Interviewer: We have a target and a binder to start from. The target is a 3-hydroxyacyl-ACP dehydratase, an enzyme of fatty acid synthesis, from an unclassified Bacteroidota: MLIENLFNIINKQKIAEGEFLINFNCNSKHIIFEGHFSNKPILPGVTMVQFVRESIEMLYNKKIKLISSKTVKFIHIIDPRIEQNLVLELKINYTDNNVYETRAIIKNDTTTFFQMRGNYAEF
The binder is a 65-residue minibinder: SMSDKEFKKNLKHLIPIIRELIKQGYDTDEIAKLVVRLFFDNYGVTPNKKQVKELKKVIKKLKKQ
What does the binding site look like?

Designer: On the target, two strand stretches, I64 to S69 and V72 to F74, sit beside a helix running from G45 to E54, with I32 and the loop residues H36 to P44 nearby. Much of it is greasy, but K40, K73, R53 and E54 add charge. The binder's helix 1 lies mostly along the strands, while its helix 2 covers the target's helix and L66. The structures and every effect on binding described here come from a structure prediction model; none was measured in a laboratory. I call the best design so far the template, and each mutant is compared with it.

Interviewer: Start with the mutant carrying E20D and R37F. What are these mutations predicted to do to binding?

Designer: In the template, E20 on helix 1 packs against the target's V72, K73 and F74, and its side chain hydrogen-bonds to the backbone of F74. R37 on helix 2 rests on I32. The pair is predicted to weaken binding, so the template stays. The model gives no reliable pose for the mutant, so its contacts can't explain the loss, and neither mutation can be singled out.

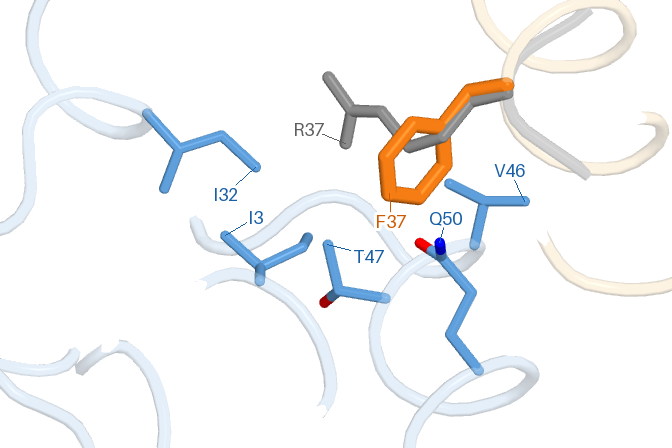
R37F laid onto the template's pose, with the old side chain gray, the new one orange and the target's residues, including I32, V46 and Q50, blue. These views use one predicted model apiece and draw its polar contacts as dashes; a bond that most other predictions lack is treated as absent in the text.

Interviewer: Next, D27E with N42D. Which better describes this mutant, by prediction: a stronger binder than the template, or a weaker one?

Designer: D27, in the loop between the helices, has no steady contact with the target. N42 on helix 2 packs on the target's L66 and hydrogen-bonds to its backbone. The prediction is a weaker binder, and the template is unchanged. Again there is no dependable pose to read. N42D does swap a neutral side chain for a negative one, which may suit that backbone contact less well, but the two mutations came together.

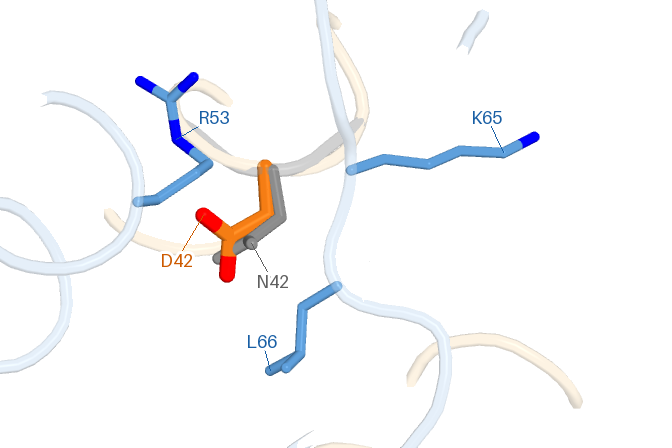
N42D laid onto the template's pose, near the target's R53, K65 and L66.

Interviewer: Now R37K and D41R, both on helix 2. Is this mutant predicted to bind the target more tightly than the template?

Designer: R37 rests on the target's I32. D41 does more: it packs on Q50, forms a salt bridge with R53, and makes a backbone hydrogen bond to R53, although the target's like-charged E54 is also close. The mutant is predicted to bind less tightly, so we keep the template. Its pose is too uncertain to list contacts. A likely factor is charge, since D41R puts a positive side chain where the negative one paired with R53.

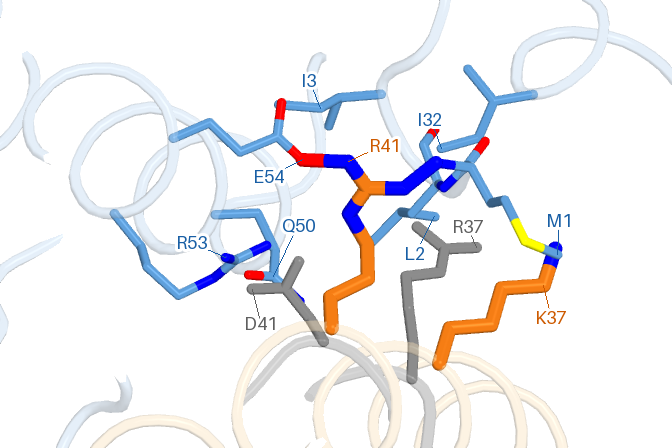
R37K and D41R, with the target's I32, Q50, R53 and E54 among the residues drawn.

Interviewer: Then a single mutation, Q24K, on helix 1. With respect to the target, is it predicted to bind more tightly than the template?

Designer: Q24 packs on the target's F74 and hydrogen-bonds to its backbone. No; predicted binding is weaker, and the template stands. There is no trustworthy pose for K24. One plausible reason is that a positive charge is unwelcome here, with the target's K73 in the neighbourhood.

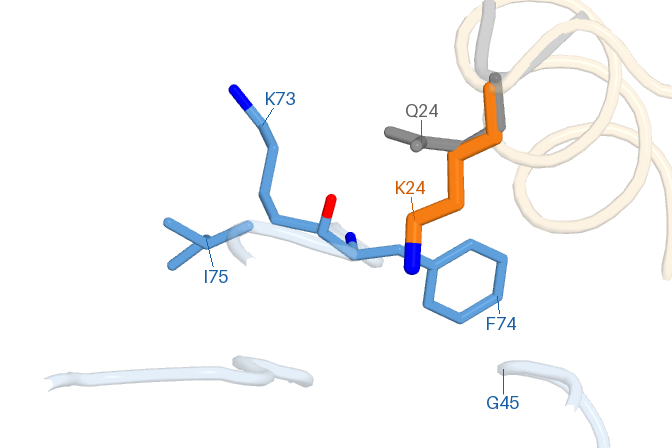
Q24K laid onto the template's pose, near the target's G45, K73 and F74.

Interviewer: I17F, also on helix 1. Relative to the template, is it predicted to be a tighter or a looser binder?

Designer: I17 packs on the target's V49 and V72. The phenylalanine mutant is predicted to be looser, and the template remains. The model doesn't settle on a pose, so the cause stays open, though the bulkier aromatic ring may simply be too large for this spot.

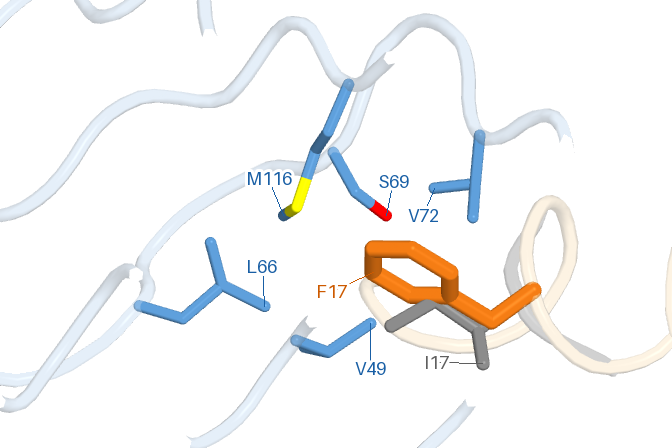
I17F laid onto the template's pose, near the target's V49, V72 and M116.

Interviewer: One turn further along the same helix, L21T. What is it predicted to do to binding?

Designer: L21 packs on the target's F74. Swapping it for threonine is predicted to strengthen binding by a large margin, so L21T joins the template. T21 itself makes only slight contact with V46 and F74. The changes around it are more telling: P16 now also packs on V72, Y43 on K65, and the Q24 side chain hydrogen-bonds to the backbone of G45 instead of F74. Perhaps the smaller side chain lets its neighbours settle better.

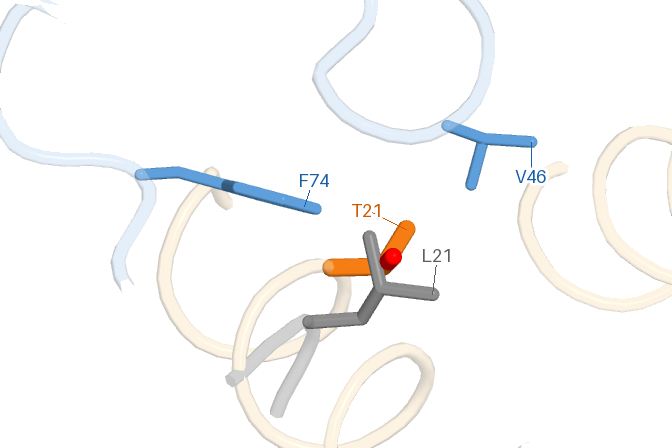
L21T, with the target's V46 and F74.

Interviewer: From that template, H13I, near the start of helix 1. Which better describes it, by prediction: a stronger binder, or a weaker one?

Designer: H13 packs on the target's I67 and hydrogen-bonds to its backbone, while its own backbone bonds to S69. The mutant is a stronger binder by prediction, and becomes the template. I13 gives up the side-chain hydrogen bond but packs on L66, I67 and S68, and the backbone bond to S69 survives. That broader packing along the strand is the likely gain. Elsewhere, T21 now packs on V46, and E30 touches and hydrogen-bonds to H36, while P16 leaves S69.

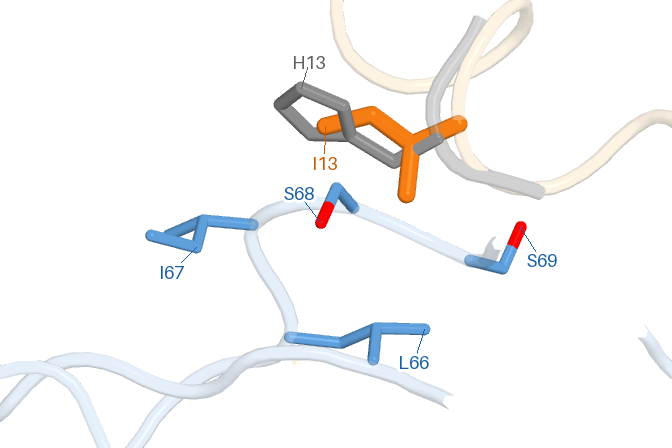
H13I, with the target's L66, I67, S68 and S69.

Interviewer: Back to position 17, this time I17M. Is it predicted to bind the target more tightly than the template?

Designer: I17 still sits on the target's V49 and V72. No, the mutant is predicted to bind far less tightly, and the template holds. M17 packs on V46 instead, giving up both valines. Methionine is longer and more flexible than isoleucine, which probably makes it a poorer fit.

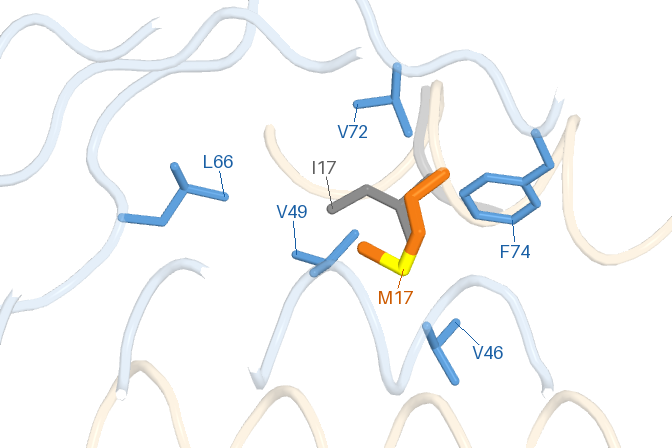
I17M, with the target's V46, V49 and V72 among the residues drawn.

Interviewer: A pair on helix 1: L14V and E20S. With respect to the target, is this mutant predicted to bind more tightly than the template?

Designer: L14 only grazes the target's L66, whereas E20 packs on V72, K73 and F74 and bonds to the backbone of F74. No; binding is predicted to be much weaker, and the template is kept. V14 has no steady contact. S20 bonds to the backbone of V72 and packs on V72 and F74, but no longer touches K73. The salt bridge between D41 and the target's R53 also disappears. Serine is short and uncharged, a likely handicap beside K73, though the pair can't be untangled.

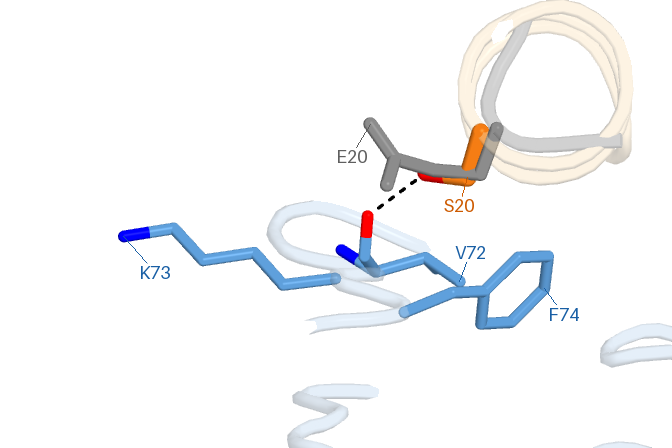
E20S, with the target's V72, K73 and F74.

Interviewer: E20Q with Q24N. Relative to the template, is it predicted to be tighter or looser?

Designer: E20 has the contacts just described, and Q24 packs on the target's F74 and bonds to the backbone of G45. The mutant is predicted to be looser, so the template is unchanged. Q20 keeps all the old contacts and adds a bond to the backbone of V72. N24 still packs on F74 but loses G45. The shorter side chain at 24 and the missing charge at 20 are both candidates.

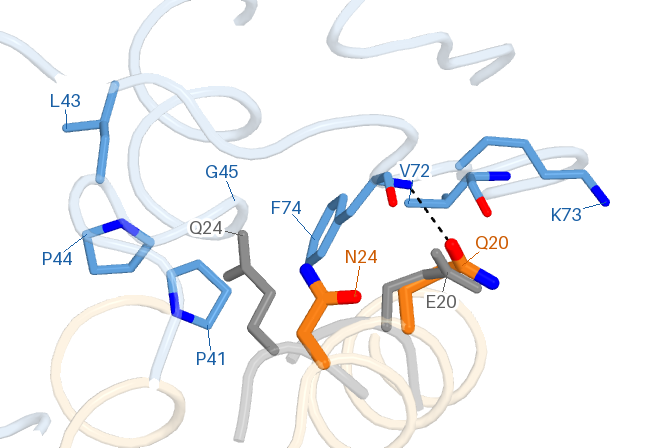
E20Q and Q24N, with the target's G45, V72, K73 and F74 among the residues drawn.

Interviewer: I13T revisits position 13. What is it predicted to do to binding?

Designer: I13 packs on the target's L66, I67 and S68, with its backbone bonded to S69. Nothing notable is predicted; binding holds steady, and the template keeps I13. T13 retains all of those contacts and adds a side-chain hydrogen bond to the backbone of I67. That polar contact may make up for threonine being less greasy.

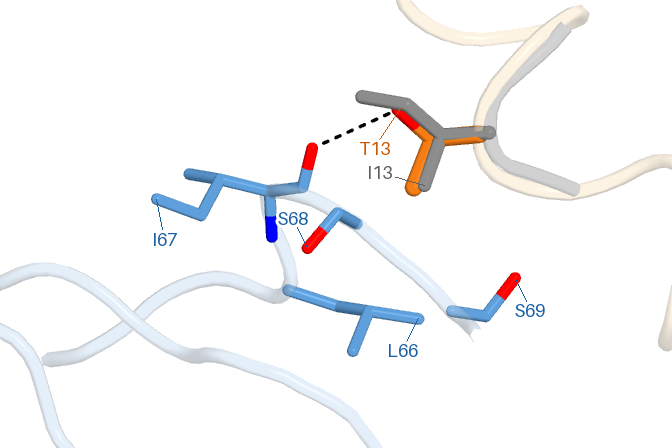
I13T, with the target's L66, I67, S68 and S69.

Interviewer: E20L together with N42V. Which better describes this mutant, by prediction: a stronger binder than the template, or a weaker one?

Designer: E20 holds the V72 to F74 stretch of the target, and N42 hydrogen-bonds to the backbone of L66. The mutant is predicted to be a much weaker binder, and the template stays. No reliable pose emerges. Both mutations replace a polar side chain that hydrogen-bonds with a greasy one that can't, which is a reasonable suspicion for the pair.

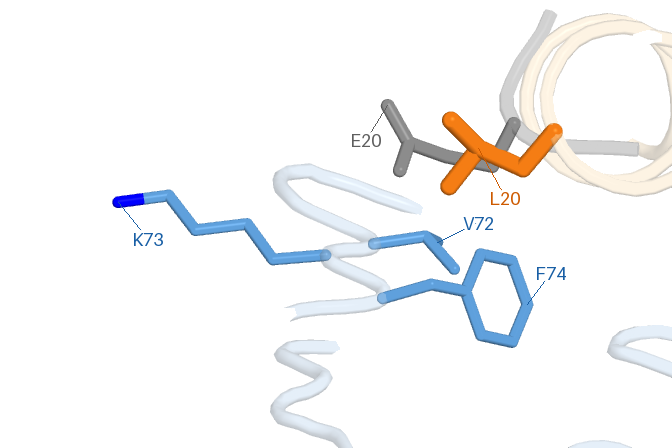
E20L, with the target's V72, K73 and F74.

Interviewer: I17M again, now joined by E20I. Is this mutant predicted to bind the target more tightly than the template?

Designer: I17 packs on the target's V49 and V72, and E20 on V72, K73 and F74, with its bond to the F74 backbone. No, it is predicted to bind far less tightly, so nothing carries forward. Curiously, M17 now touches V46, V49, S69, V72 and M116, so contact alone doesn't explain the result. I20 packs on V72 and F74 but can't hydrogen-bond through its side chain, and the D41 salt bridge to R53 is gone. The lost polar group at 20 may contribute.

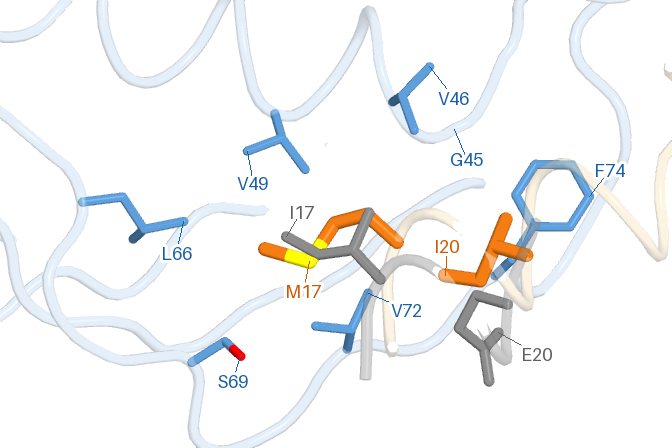
I17M and E20I, with the target's V46, V49, V72 and F74 among the residues drawn.

Interviewer: E20D on its own, then. With respect to the target, is it predicted to bind more tightly than the template?

Designer: E20's contacts are the same as before. No; predicted binding is much weaker, and the template stands. D20 bonds to the backbone of K73 and packs only on F74. The negative charge is still there, so the shorter reach is the likely problem.

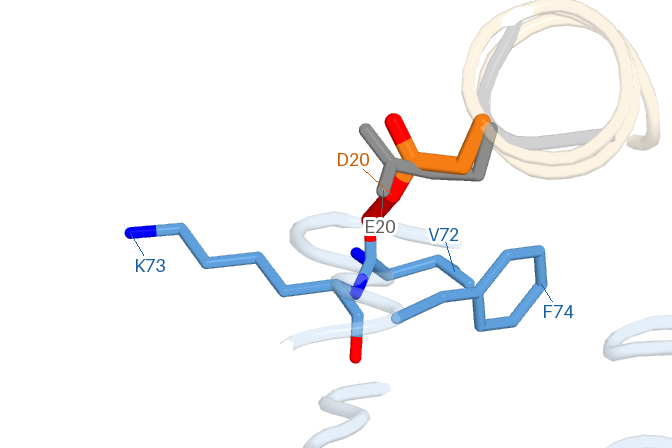
E20D, with the target's V72, K73 and F74.

Interviewer: E20R with Y26F. Relative to the template, is this predicted to be a tighter or a looser binder?

Designer: Besides E20's usual contacts, Y26 in the loop packs on the target's H36 and P44. The mutant is predicted to be much looser, leaving the template as it was. F26 keeps both its contacts. R20 still packs on V72, K73 and F74, but bonds to the backbone of V72 rather than F74. Placing a positive charge against K73 is the likeliest fault, though Y26F can't be cleared.

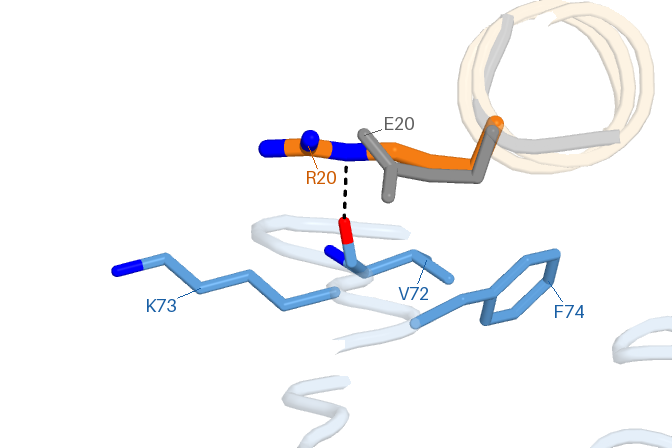
E20R from the mutant with Y26F, alongside the target's V72, K73 and F74.

Interviewer: E20R also appears with E30R. What is that pair predicted to do to binding?

Designer: E30 on helix 2 packs on the target's H36 and hydrogen-bonds to it; E20 is as before. The pair is predicted to weaken binding greatly, and the template remains. R20 makes the same contacts as in the previous mutant, and R30 moves to the backbone of I32, abandoning H36. Repulsion between R20 and K73 again fits, with E30R's share unknown.

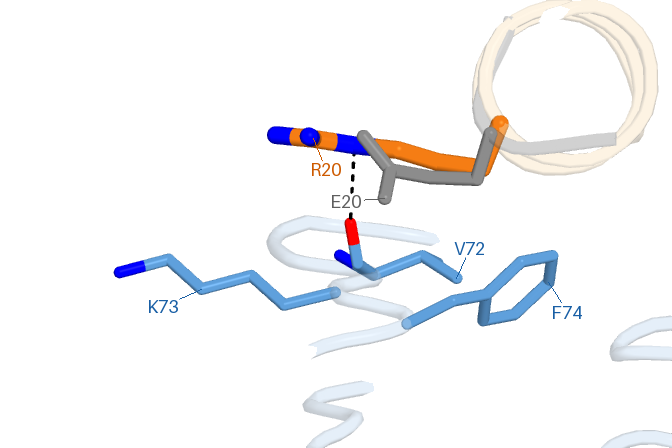
E20R from the mutant with E30R, alongside the target's V72, K73 and F74.

Interviewer: Q24A, alone. Which better describes it, by prediction: a stronger binder than the template, or a weaker one?

Designer: Q24 packs on the target's F74 and bonds to the backbone of G45. A weaker one, by prediction, so the template keeps Q24. A24 has no steady contact with the target. Alanine is probably too small and nonpolar to replace what glutamine did.

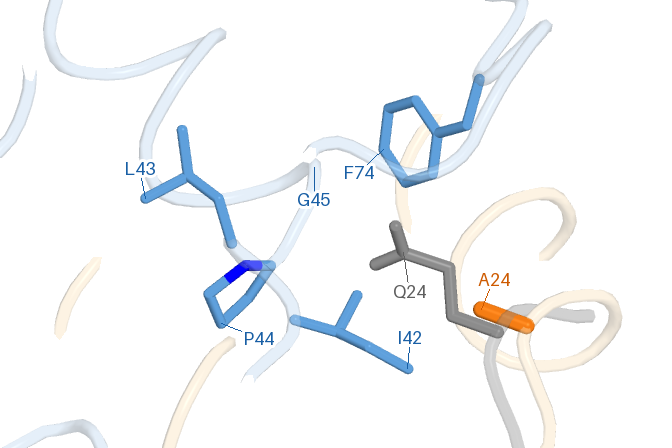
Q24A, with the target's P44, G45 and F74 among the residues drawn.

Interviewer: And Q24E with R37M. Is this mutant predicted to bind the target more tightly than the template?

Designer: Q24 has the contacts just given, while R37 now only brushes the target's L2 and Q50. Yes, tighter binding is predicted, and both mutations enter the template. E24 keeps the bond to the G45 backbone and the packing on F74. M37 makes a backbone hydrogen bond to Q50. Nearby, G25's backbone bonds to K40, Y26 packs on K40, and E30 trades H36 for F37. A negative charge at 24 may suit a region containing K40 and K73, but the credit can't be divided.

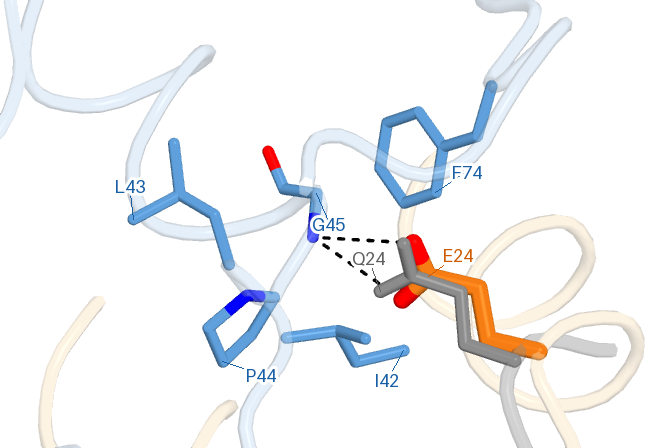
Q24E, with the target's P44, G45 and F74 among the residues drawn.

Interviewer: Which design is the overall best, by these predictions?

Designer: That last mutant, which carries H13I, L21T, Q24E and R37M and is predicted to bind far better than the starting binder: SMSDKEFKKNLKILIPIIRETIKEGYDTDEIAKLVVMLFFDNYGVTPNKKQVKELKKVIKKLKKQ

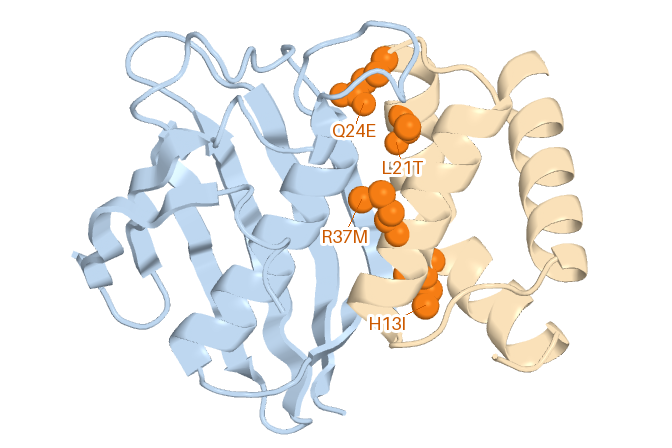
The whole complex, target pale blue and binder pale orange, with the side chains that differ from the start shown as orange spheres.

Interviewer: So what does this target want from a binder?

Designer: The predictions favor a glutamate at 20, long enough to pack along V72, K73 and F74 and bond to the F74 backbone. Aspartate alone does much worse, and every other replacement tried there also loses, though always alongside another mutation. Position 17 favors isoleucine against V49 and V72; phenylalanine and methionine each lose on their own.

At 24, the side chain should reach the G45 backbone and F74. Glutamine does this, and glutamate appears in the best design, while lysine and alanine both fare worse. Position 13 accepts isoleucine or threonine along L66 to S68, and 21 favors small threonine over leucine.

On helix 2, keeping D41 near R53 and N42 on the L66 backbone looks prudent, but their mutations were only tried in pairs. The same doubt covers methionine at 37. L34 and L38 supply greasy contact with V46, untested by mutation. Above all, the predictions favor avoiding new positive charge near K73, and they warn against judging a mutant by its number of contacts alone.